# A minibinder against an actinomycete metal-binding domain

An arginine on a loop of the target set this site apart, reaching past the binder's side chains to hydrogen-bond with its backbone at the end of a helix. The target was a mycothiol-dependent maleylpyruvate isomerase metal-binding domain-containing protein from Actinomycetes, and the binder was a helical miniprotein of 81 residues. All structures and binding effects here were computed, and would need experiments to confirm them.

Target sequence: MTDLQSWVAPTFDGLADLLGSAPDQTWDAPSLCAGWQVRHVVAHVTMPARLTPEQFGAEMAAARGDFGVLSDTVAARDGSLTVADHLAALRSPVLHAWQPPGGGAVGALTHAVIHSLDVTVALDRPPVAPAEAVTAVLDQLTGARGAWFGIDLTGVRLEAADGGWSWGEGDVVRADRGQLVALLSGRTLPDGRDLPRG

Starting binder: MPLTPQQRADKKLKKFVKRKGYSDENKKLVYKRYRELVIEQYMLLGPVTDWEALMKEVMKFLKKWMIEKGLLTEEEAPELD

A model of the two together, with the target as the first chain:
């Protein structure tokens, strides 16, 4: 009985534990999301904890129906929430139960894991998500052959540095499993590596 | 005010769906799936530096889903480009 949704709470709680014990300036550090600090990633990923359906509708209307404009506006505005507010949002049962429209538990877990890695990979810290959740997201992203993020995996072999996971054939890209998820989600690692786009 | 890449894709989809004469029920299914894909992509990506490329991927997924559901044929799919 694998319930992918059940890994969402420990992922967000783990992120809250990490950031809650970190110096406050950690919130100002760059993330894997270009132009966003840690606080902006947290504001973005916790948006479902703060917006009722009515508020979401109002924000979408203000963005003229463009969710990208909405997402950027919310991250910029809400990135200035207090540390206590950010931590409370990460621990919200509303957030832990949330699924993106049409995405189900897979979408919810992918959302939680990828954005937790936008913080932890950038800070050179281990994933806060359960190891099984990181691997489940790896399997989902490679099962779609990189399509979710427009990644071109032709001629690419991915290998976990721990030796226990691999996918594909071709030129080897070896990294920790969290780093592989970040690469497959279209991020550039701190060492400059990325994956080709299709 | 200039339209965003998403707003342009919205218009293109609406024109296509109207021209092809989809039933009200099928229009609703297509629009619902389109909005789900837009939200899912933006929630997963964070800041987007190439909005045109992102909407191209959204439309690719939508066409694939529509073909799978019998709402679009392979021959018709390029008309939505």
């Amino acid at each position: 009985m694998t319930d992918l949704q059940s890994w969402v709470a420990p992922t967000f709680d783990g992120l809250a534990d990490l950031l809650g014990s970190a110096p406050d300036q950690t919130w100002d550090a760059p993330s894997l999301c270009a132009g966003w600090q840690v606080r902006h990633v947290v504001a973005h990923v916790t948006m479902p904890a703060r917006l009722t359906p009515e508020q979401f509708g109002a924000e979408m209307a203000a963005a003229r129906g463009d969710f990208g404009v909405l997402s950027d506006t919310v991250a910029a505005r809400d990135g200035s929430l207090t540390v206590a507010d950010h931590l409370a949002a990460l621990r919200s049962p509303v957030l832990h139960a949330w699924q993106p429209p049409g995405g189900g538990a897979v979408g919810a877990l992918t959302h939680a894991v990828i954005h937790s890695l936008d913080v932890t990979v950038a800070l050179d810290r281990p994933p806060v998500a359960p190891a099984e959740a990181v691997t489940a997201v790896l399997d989902q992203l490679t099962g779609a052959r990189g399509a979710w993020f427009g990644i071109d995996l032709t001629g690419v072999r991915l290998e976990a540095a721990d030796g226990g996971w691999s996918w594909g054939e071709g030129d080897v890209v070896r990294a920790d499993r969290g780093q592989l998820v970040a690469l497959l989600s279209g991020r550039t690692l701190p060492d400059g590596r990325d994956l080709p786009r299709g | 005010m200039p339209l965003t890449p998403q707003q342009r894709a919205d218009k293109k989809l609406k024109k296509f769906v109207k021209r092809k004469g989809y039933s009200d029920e099928n229009k609703k299914l297509v629009y619902k799936r389109y909005r789900e894909l837009v939200i899912e992509q933006y929630m997963l990506l964070g800041p987007v530096t190439d909005w045109e490329a992102l909407m191209k991927e959204v439309m690719k997924f939508l066409k694939k889903w529509m073909i799978e559901k019998g709402l679009l044929t392979e021959e018709e799919a390029p008309e939505l480009d």

Most contacts came from the binder's second helix, where Met43 and Leu44 lay among the target's histidines and aromatic rings. The following loop rested on target Cys33 and Trp36, and the third helix reached target Gly68 and the stretch from Ala147 to Gly150. Each round began from the running best, initially this design.

## The second helix and the loop beyond it

The first round put Val38→Gln on the binder, and predicted affinity roughly matched the running best. Valine had only grazed target Phe67, whereas glutamine settled against the ring. Other contacts came and went, with binder Met43 leaving that same ring, so the changes may have cancelled. Valine stayed.

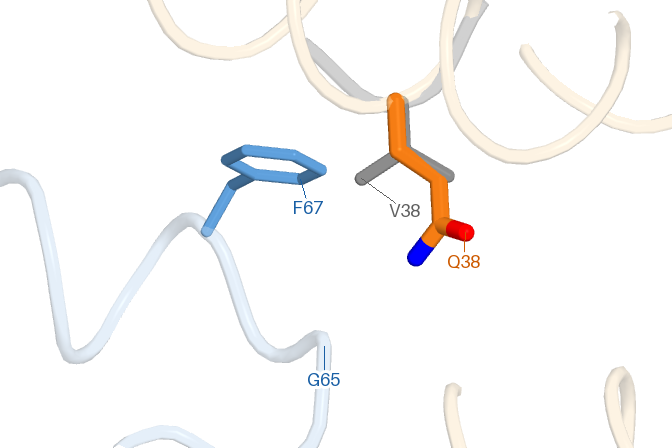
Val38→Gln beside target Gly65 and Phe67, with the old side chain gray, the new one orange and target residues blue. Dashes in these pictures mark polar contacts in a single prediction; the discussion ignores those that don't recur across predictions.

In the Pro47→Leu variant, the binder's predicted hold on the target was weaker. The loop proline had rested against target Cys33 and Trp36. The leucine variant could not be placed reliably, so crowding by the larger side chain was only a guess.

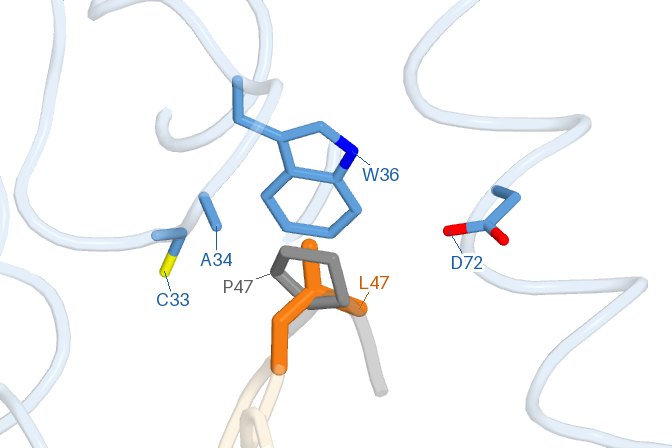
Pro47→Leu with target Cys33, Ala34, Trp36 and Asp72.

Relative to the running best, Met1→Gln + Val38→Tyr was expected to bind worse. Binder Met1 had made no lasting contact, and Val38 had sat at the edge of target Phe67. That made the bulky tyrosine the likelier suspect, but there was no dependable model of the complex and neither substitution was tried alone.

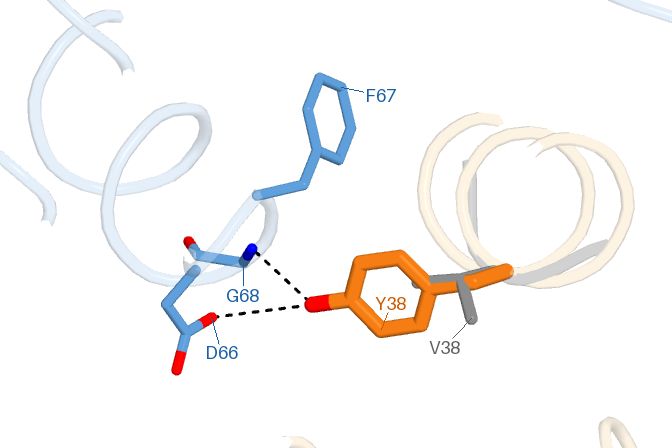
Val38→Tyr near target Asp66, Phe67 and Gly68.

Next came Leu45→Tyr + Pro47→Ser: computed binding improved over the running best. Tyrosine kept leucine's packing against target Phe149 and its backbone hydrogen bond to target Arg187, while adding hydrogen bonds to the target's Phe149 backbone and Arg197. Serine preserved the contacts with target Cys33 and Trp36 and bonded to the backbone of Ala34. Both appeared to add polar contacts while keeping their packing, though the credit could not be divided. The pair was carried forward.

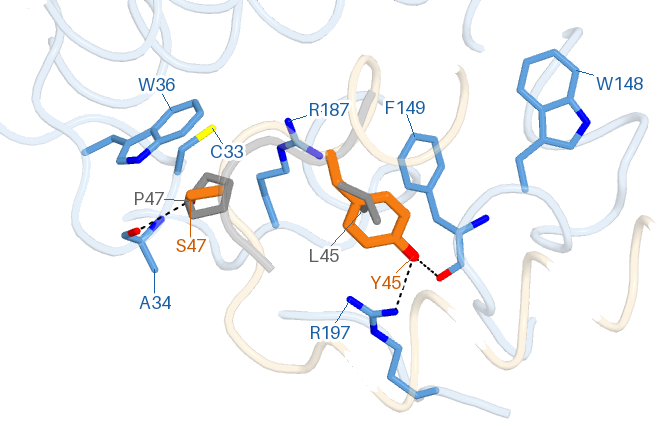
Leu45→Tyr + Pro47→Ser with target Cys33, Ala34, Trp36, Phe149, Arg187 and Arg197.

With Gly46→Pro on the binder, predicted affinity fell far below the running best. Glycine had lightly brushed its surroundings, whereas proline pressed against target Cys33, Trp36, His44 and His115. Its neighbours paid for this: binder Tyr45 lost its backbone bond to target Arg187, and Ser47 let go of target Ala34 and Trp36. The rigid ring probably distorted a turn with little room to spare.

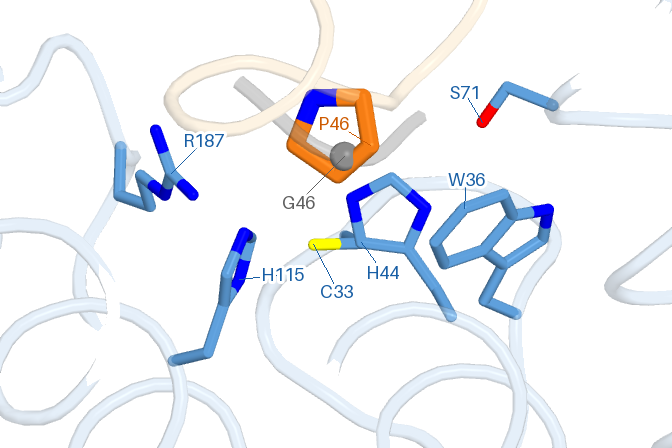
Gly46→Pro among target Cys33, Trp36, His44, Ser71, His115 and Arg187.

## The target's Trp148 loop and the central pocket

In the Glu57→Arg variant, the binder's modelled hold was stronger. From the third helix, glutamate had touched only target Gly150, while arginine also lay against Phe149, plausibly because of its longer reach. Contacts shifted elsewhere too, including a new backbone hydrogen bond from binder Gly46 to target Ser71. Arg57 joined the running best.

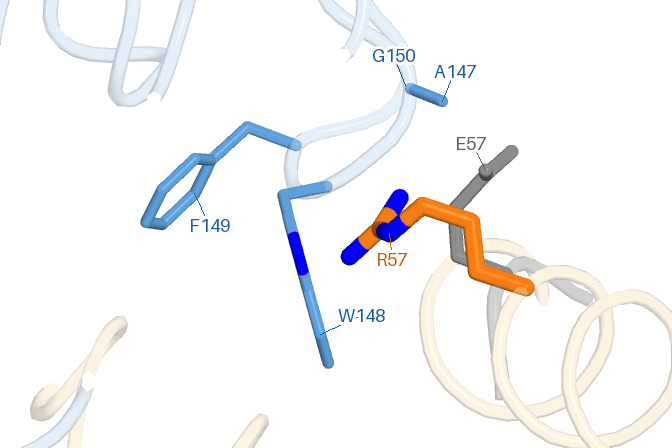
Glu57→Arg beside target Ala147, Trp148, Phe149 and Gly150.

Compared with that design, Gln41→Glu was predicted to bind worse. On the second helix, glutamine had hydrogen-bonded to the backbone of target Trp148, which glutamate scarcely touched. An amide can donate a hydrogen bond and a carboxylate cannot, which probably explained the loss. A new bond from binder Arg57 to the same residue's backbone evidently did not compensate.

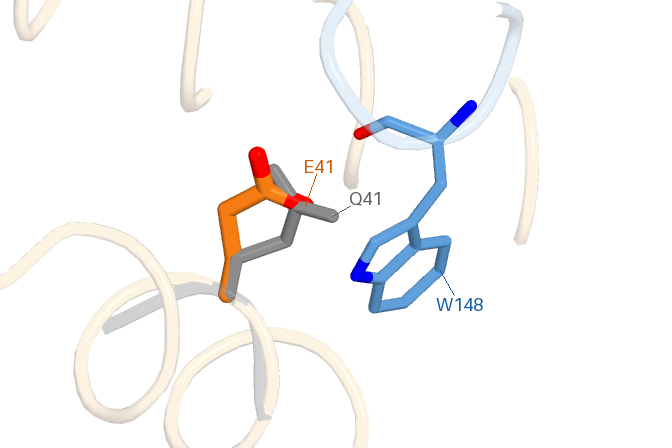
Gln41→Glu next to target Trp148.

The next round tried Gln6→Arg + Leu44→Lys: computed binding deteriorated sharply, and no trustworthy pose emerged. On the first helix, Gln6 had bonded to the backbones of target Gly65 and Phe67, while binder Leu44 had nestled among target Thr110, His111 and Phe149. Burying a lysine's charge there could be costly, but so could losing the glutamine's bonds, and the round did not separate them.

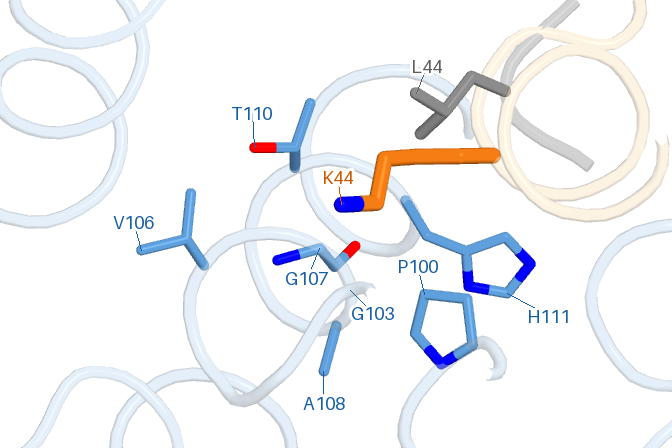
Leu44→Lys laid onto the earlier design's pose, near target Pro100, Gly107, Thr110 and His111.

With Arg57→Asn on the binder, predicted affinity decreased relative to the running best. Asparagine only skimmed the target loop from Ala147 to Gly150, apparently too short to reproduce arginine's packing against Phe149 and Gly150.

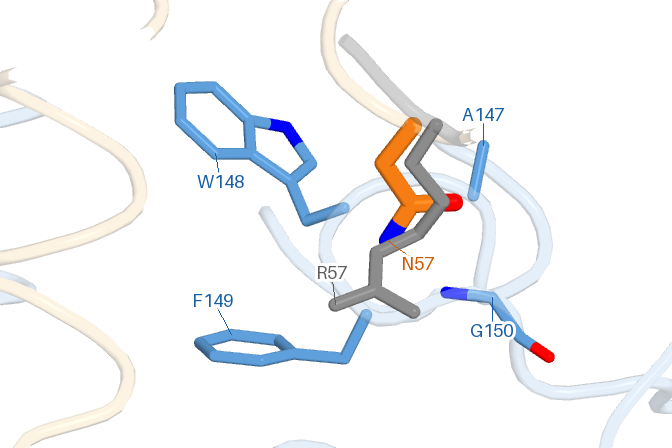
Arg57→Asn with target Ala147 through Gly150.

In the Leu44→Phe + Gly46→Ala variant, the binder's hold was computed to be weaker. Phenylalanine kept leucine's contacts and added target Gly107, while alanine kept the bond to target Ser71 and leaned on Cys33, Trp36 and His44. Farther away, binder Gln6 lost its bond to target Phe67, and Glu40 left target Pro100 and Trp148. Extra bulk at either position may have kept the binder from seating fully.

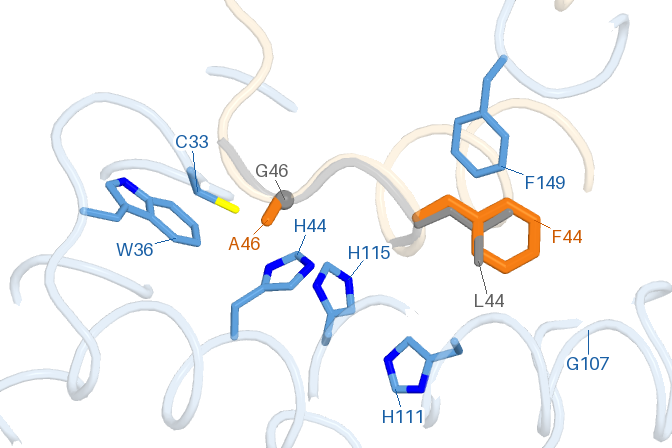
Leu44→Phe + Gly46→Ala among target Cys33, Trp36, His44, Gly107, His111 and Phe149.

Relative to the running best, Ile39→Leu + Arg57→Ile was expected to bind less well. Leu39, on the second helix, retained target Pro101 but exchanged Phe67 for Phe56. Ile57 retained target Phe149 but exchanged Gly150 for Trp148. Both still found packing partners, so the contacts did not clearly explain the decline.

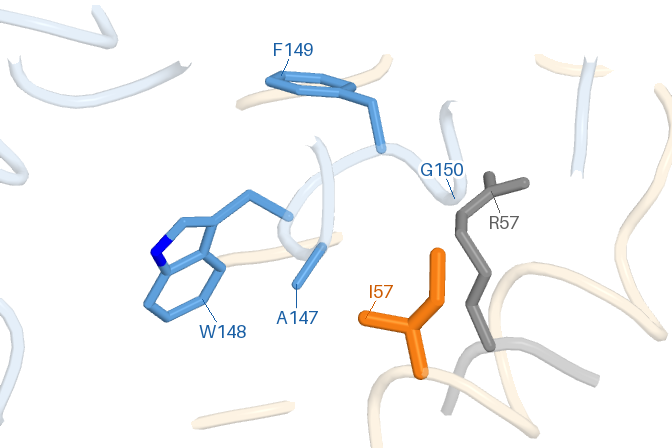
Arg57→Ile beside target Ala147, Trp148, Phe149 and Gly150.

## Near the target's arginines

With Ser47→Phe on the binder, predicted affinity dropped steeply. The ring lay against target Cys33 and Arg187, giving up serine's contact with Trp36 and its hydrogen bond to Ala34. Together with the earlier leucine, this suggested that the loop position suited a small side chain.

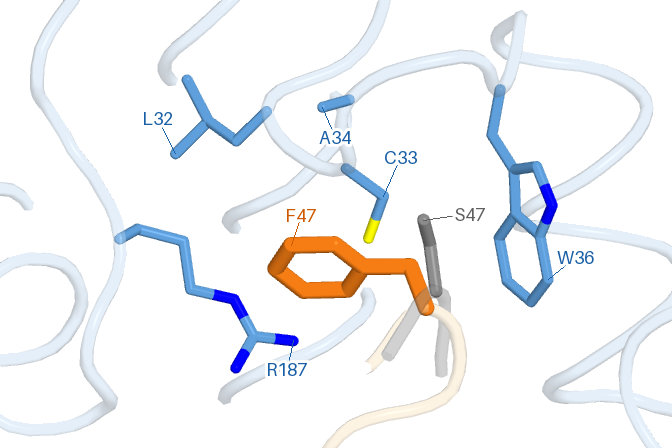
Ser47→Phe with target Leu32, Cys33, Ala34, Trp36 and Arg187.

In the Arg57→Asp variant, the modelled hold on the target was weaker. Aspartate made a hydrogen bond to the backbone of target Gly150 and a salt bridge with target Arg197, but arginine's packing was gone. Polar contacts must repay the cost of shedding water, and these were perhaps worth less than a long side chain lying across Phe149 and Gly150.

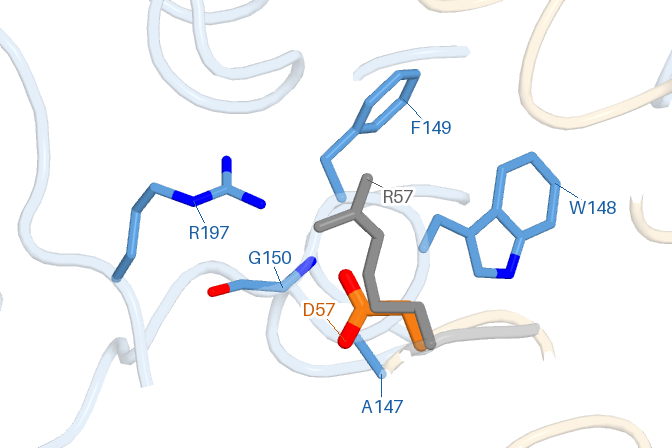
Arg57→Asp near target Ala147 through Gly150 and Arg197.

## Along the second and third helices

Relative to the running best, Arg33→Tyr was predicted to bind about the same. Binder Arg33, on the second helix, had only a glancing contact with target Gly102, and tyrosine found no steady partner. Little seemed to be at stake there, and arginine was retained.

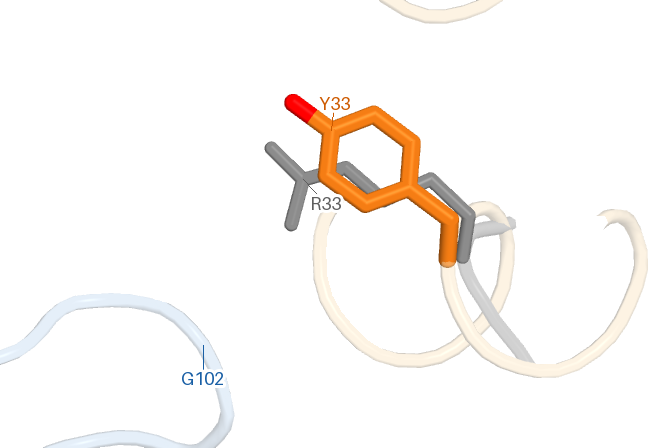
Arg33→Tyr near target Gly102.

Then came Phe61→Gly: computed binding deteriorated against the running best. The phenylalanine on the third helix had covered target Ala147 and Trp148, and glycine had nothing to reach them with. Its flexibility may also have loosened the helix.

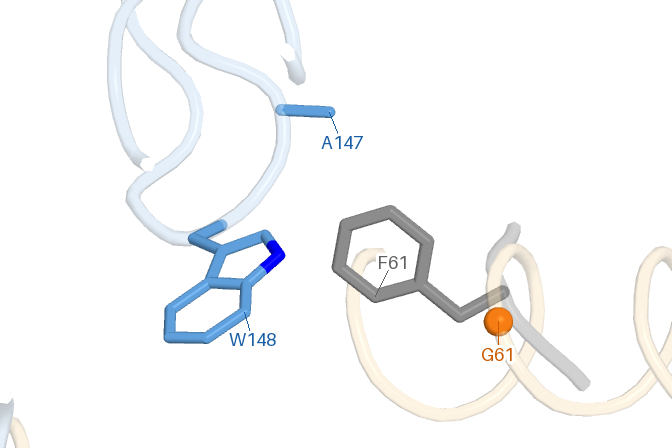
Phe61→Gly beside target Ala147 and Trp148.

With Val38→Ile on the binder, predicted affinity stayed about level. In the running best, valine already rested against target Phe67, and isoleucine did likewise. The bond from binder Gly46 to target Ser71 disappeared without evident cost. The extra carbon seemed to offer nothing, and valine remained.

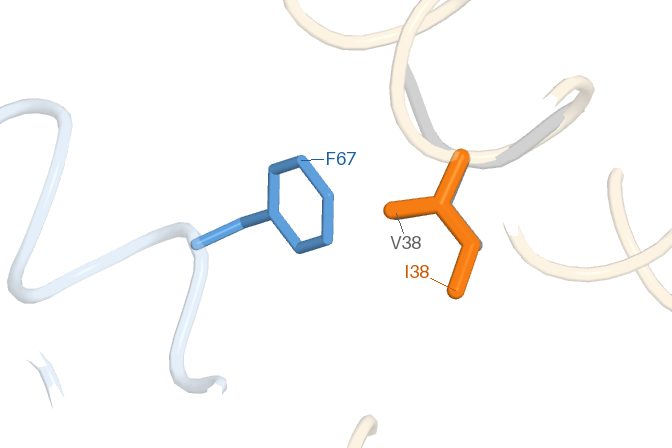
Val38→Ile next to target Phe67.

In the Met43→Gln variant, the binder's expected hold was weaker. The backbone hydrogen bonds to target His44 and His115 survived, but of methionine's packing against target Met47, Pro48, Trp98 and His111, only Trp98 remained. A polar amide was probably a poor substitute for a flexible thioether in this largely nonpolar pocket.

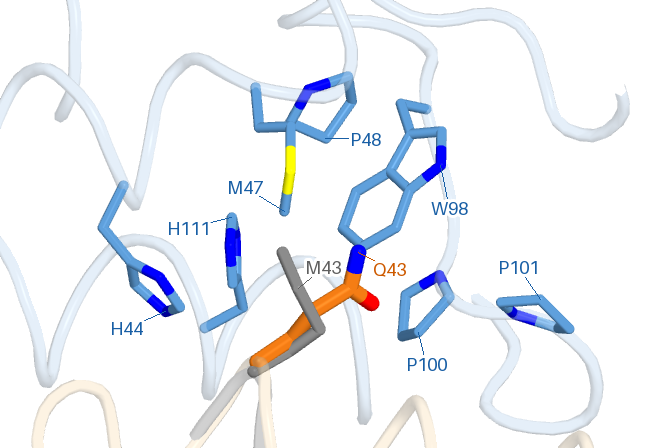
Met43→Gln among target His44, Met47, Pro48, Trp98 and His111.

Relative to the running best, Trp51→Lys was predicted to bind far better. On the third helix, tryptophan had lain against target Phe67 and Gly68, whereas lysine formed a salt bridge with target Asp72. The second helix also resettled: binder Met43 gained target His44 and Phe67, Tyr42 traded target His44 and Met47 for Gly68, and Val38 left target Phe67. The charge pair probably helped, perhaps along with better seating once the bulky indole was gone. Lys51 was kept.

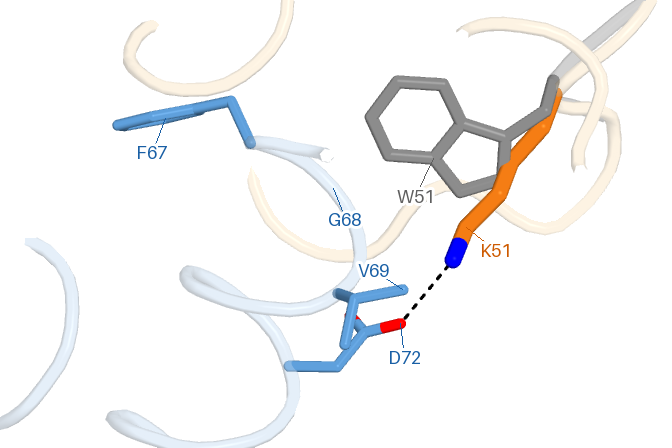
Trp51→Lys with target Phe67, Gly68, Val69 and Asp72.

## The whole interface

The best design overall carried Leu45→Tyr + Pro47→Ser + Trp51→Lys + Glu57→Arg. Its interface was confidently modelled, and it was predicted to bind far better than the start.

Final binder: MPLTPQQRADKKLKKFVKRKGYSDENKKLVYKRYRELVIEQYMLYGSVTDKEALMKRVMKFLKKWMIEKGLLTEEEAPELD

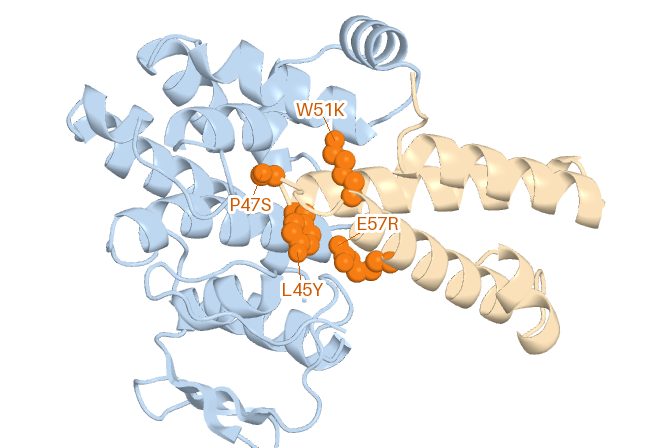
The final complex, with the target pale blue, the binder pale orange and side chains differing from the start as orange spheres.

The predictions favored a core of nonpolar side chains, binder Met43 and Leu44, with the backbone of positions 43 to 45 bonded to target His44, His115 and Arg187. Binder Tyr45 lay against target Phe149, although its added hydrogen bonds did not persist in the final model. The adjoining turn fared best with glycine at 46 and a small, hydrogen-bonding serine at 47.

Around that core, they favored a hydrogen-bond donor at binder position 41, a positive charge at 51 facing target Asp72, a long arginine at 57 across target Phe149 and Gly150, and an aromatic ring at 61. Binder Gln6 and Ile39 kept their contacts with target Phe67 but were never varied alone, while positions 33 and 38 tolerated the single substitutions tried. The predictions argued against adding bulk or rigidity to the turn, putting polar side chains in the central pocket, and shortening the residues that covered the target's Trp148 loop.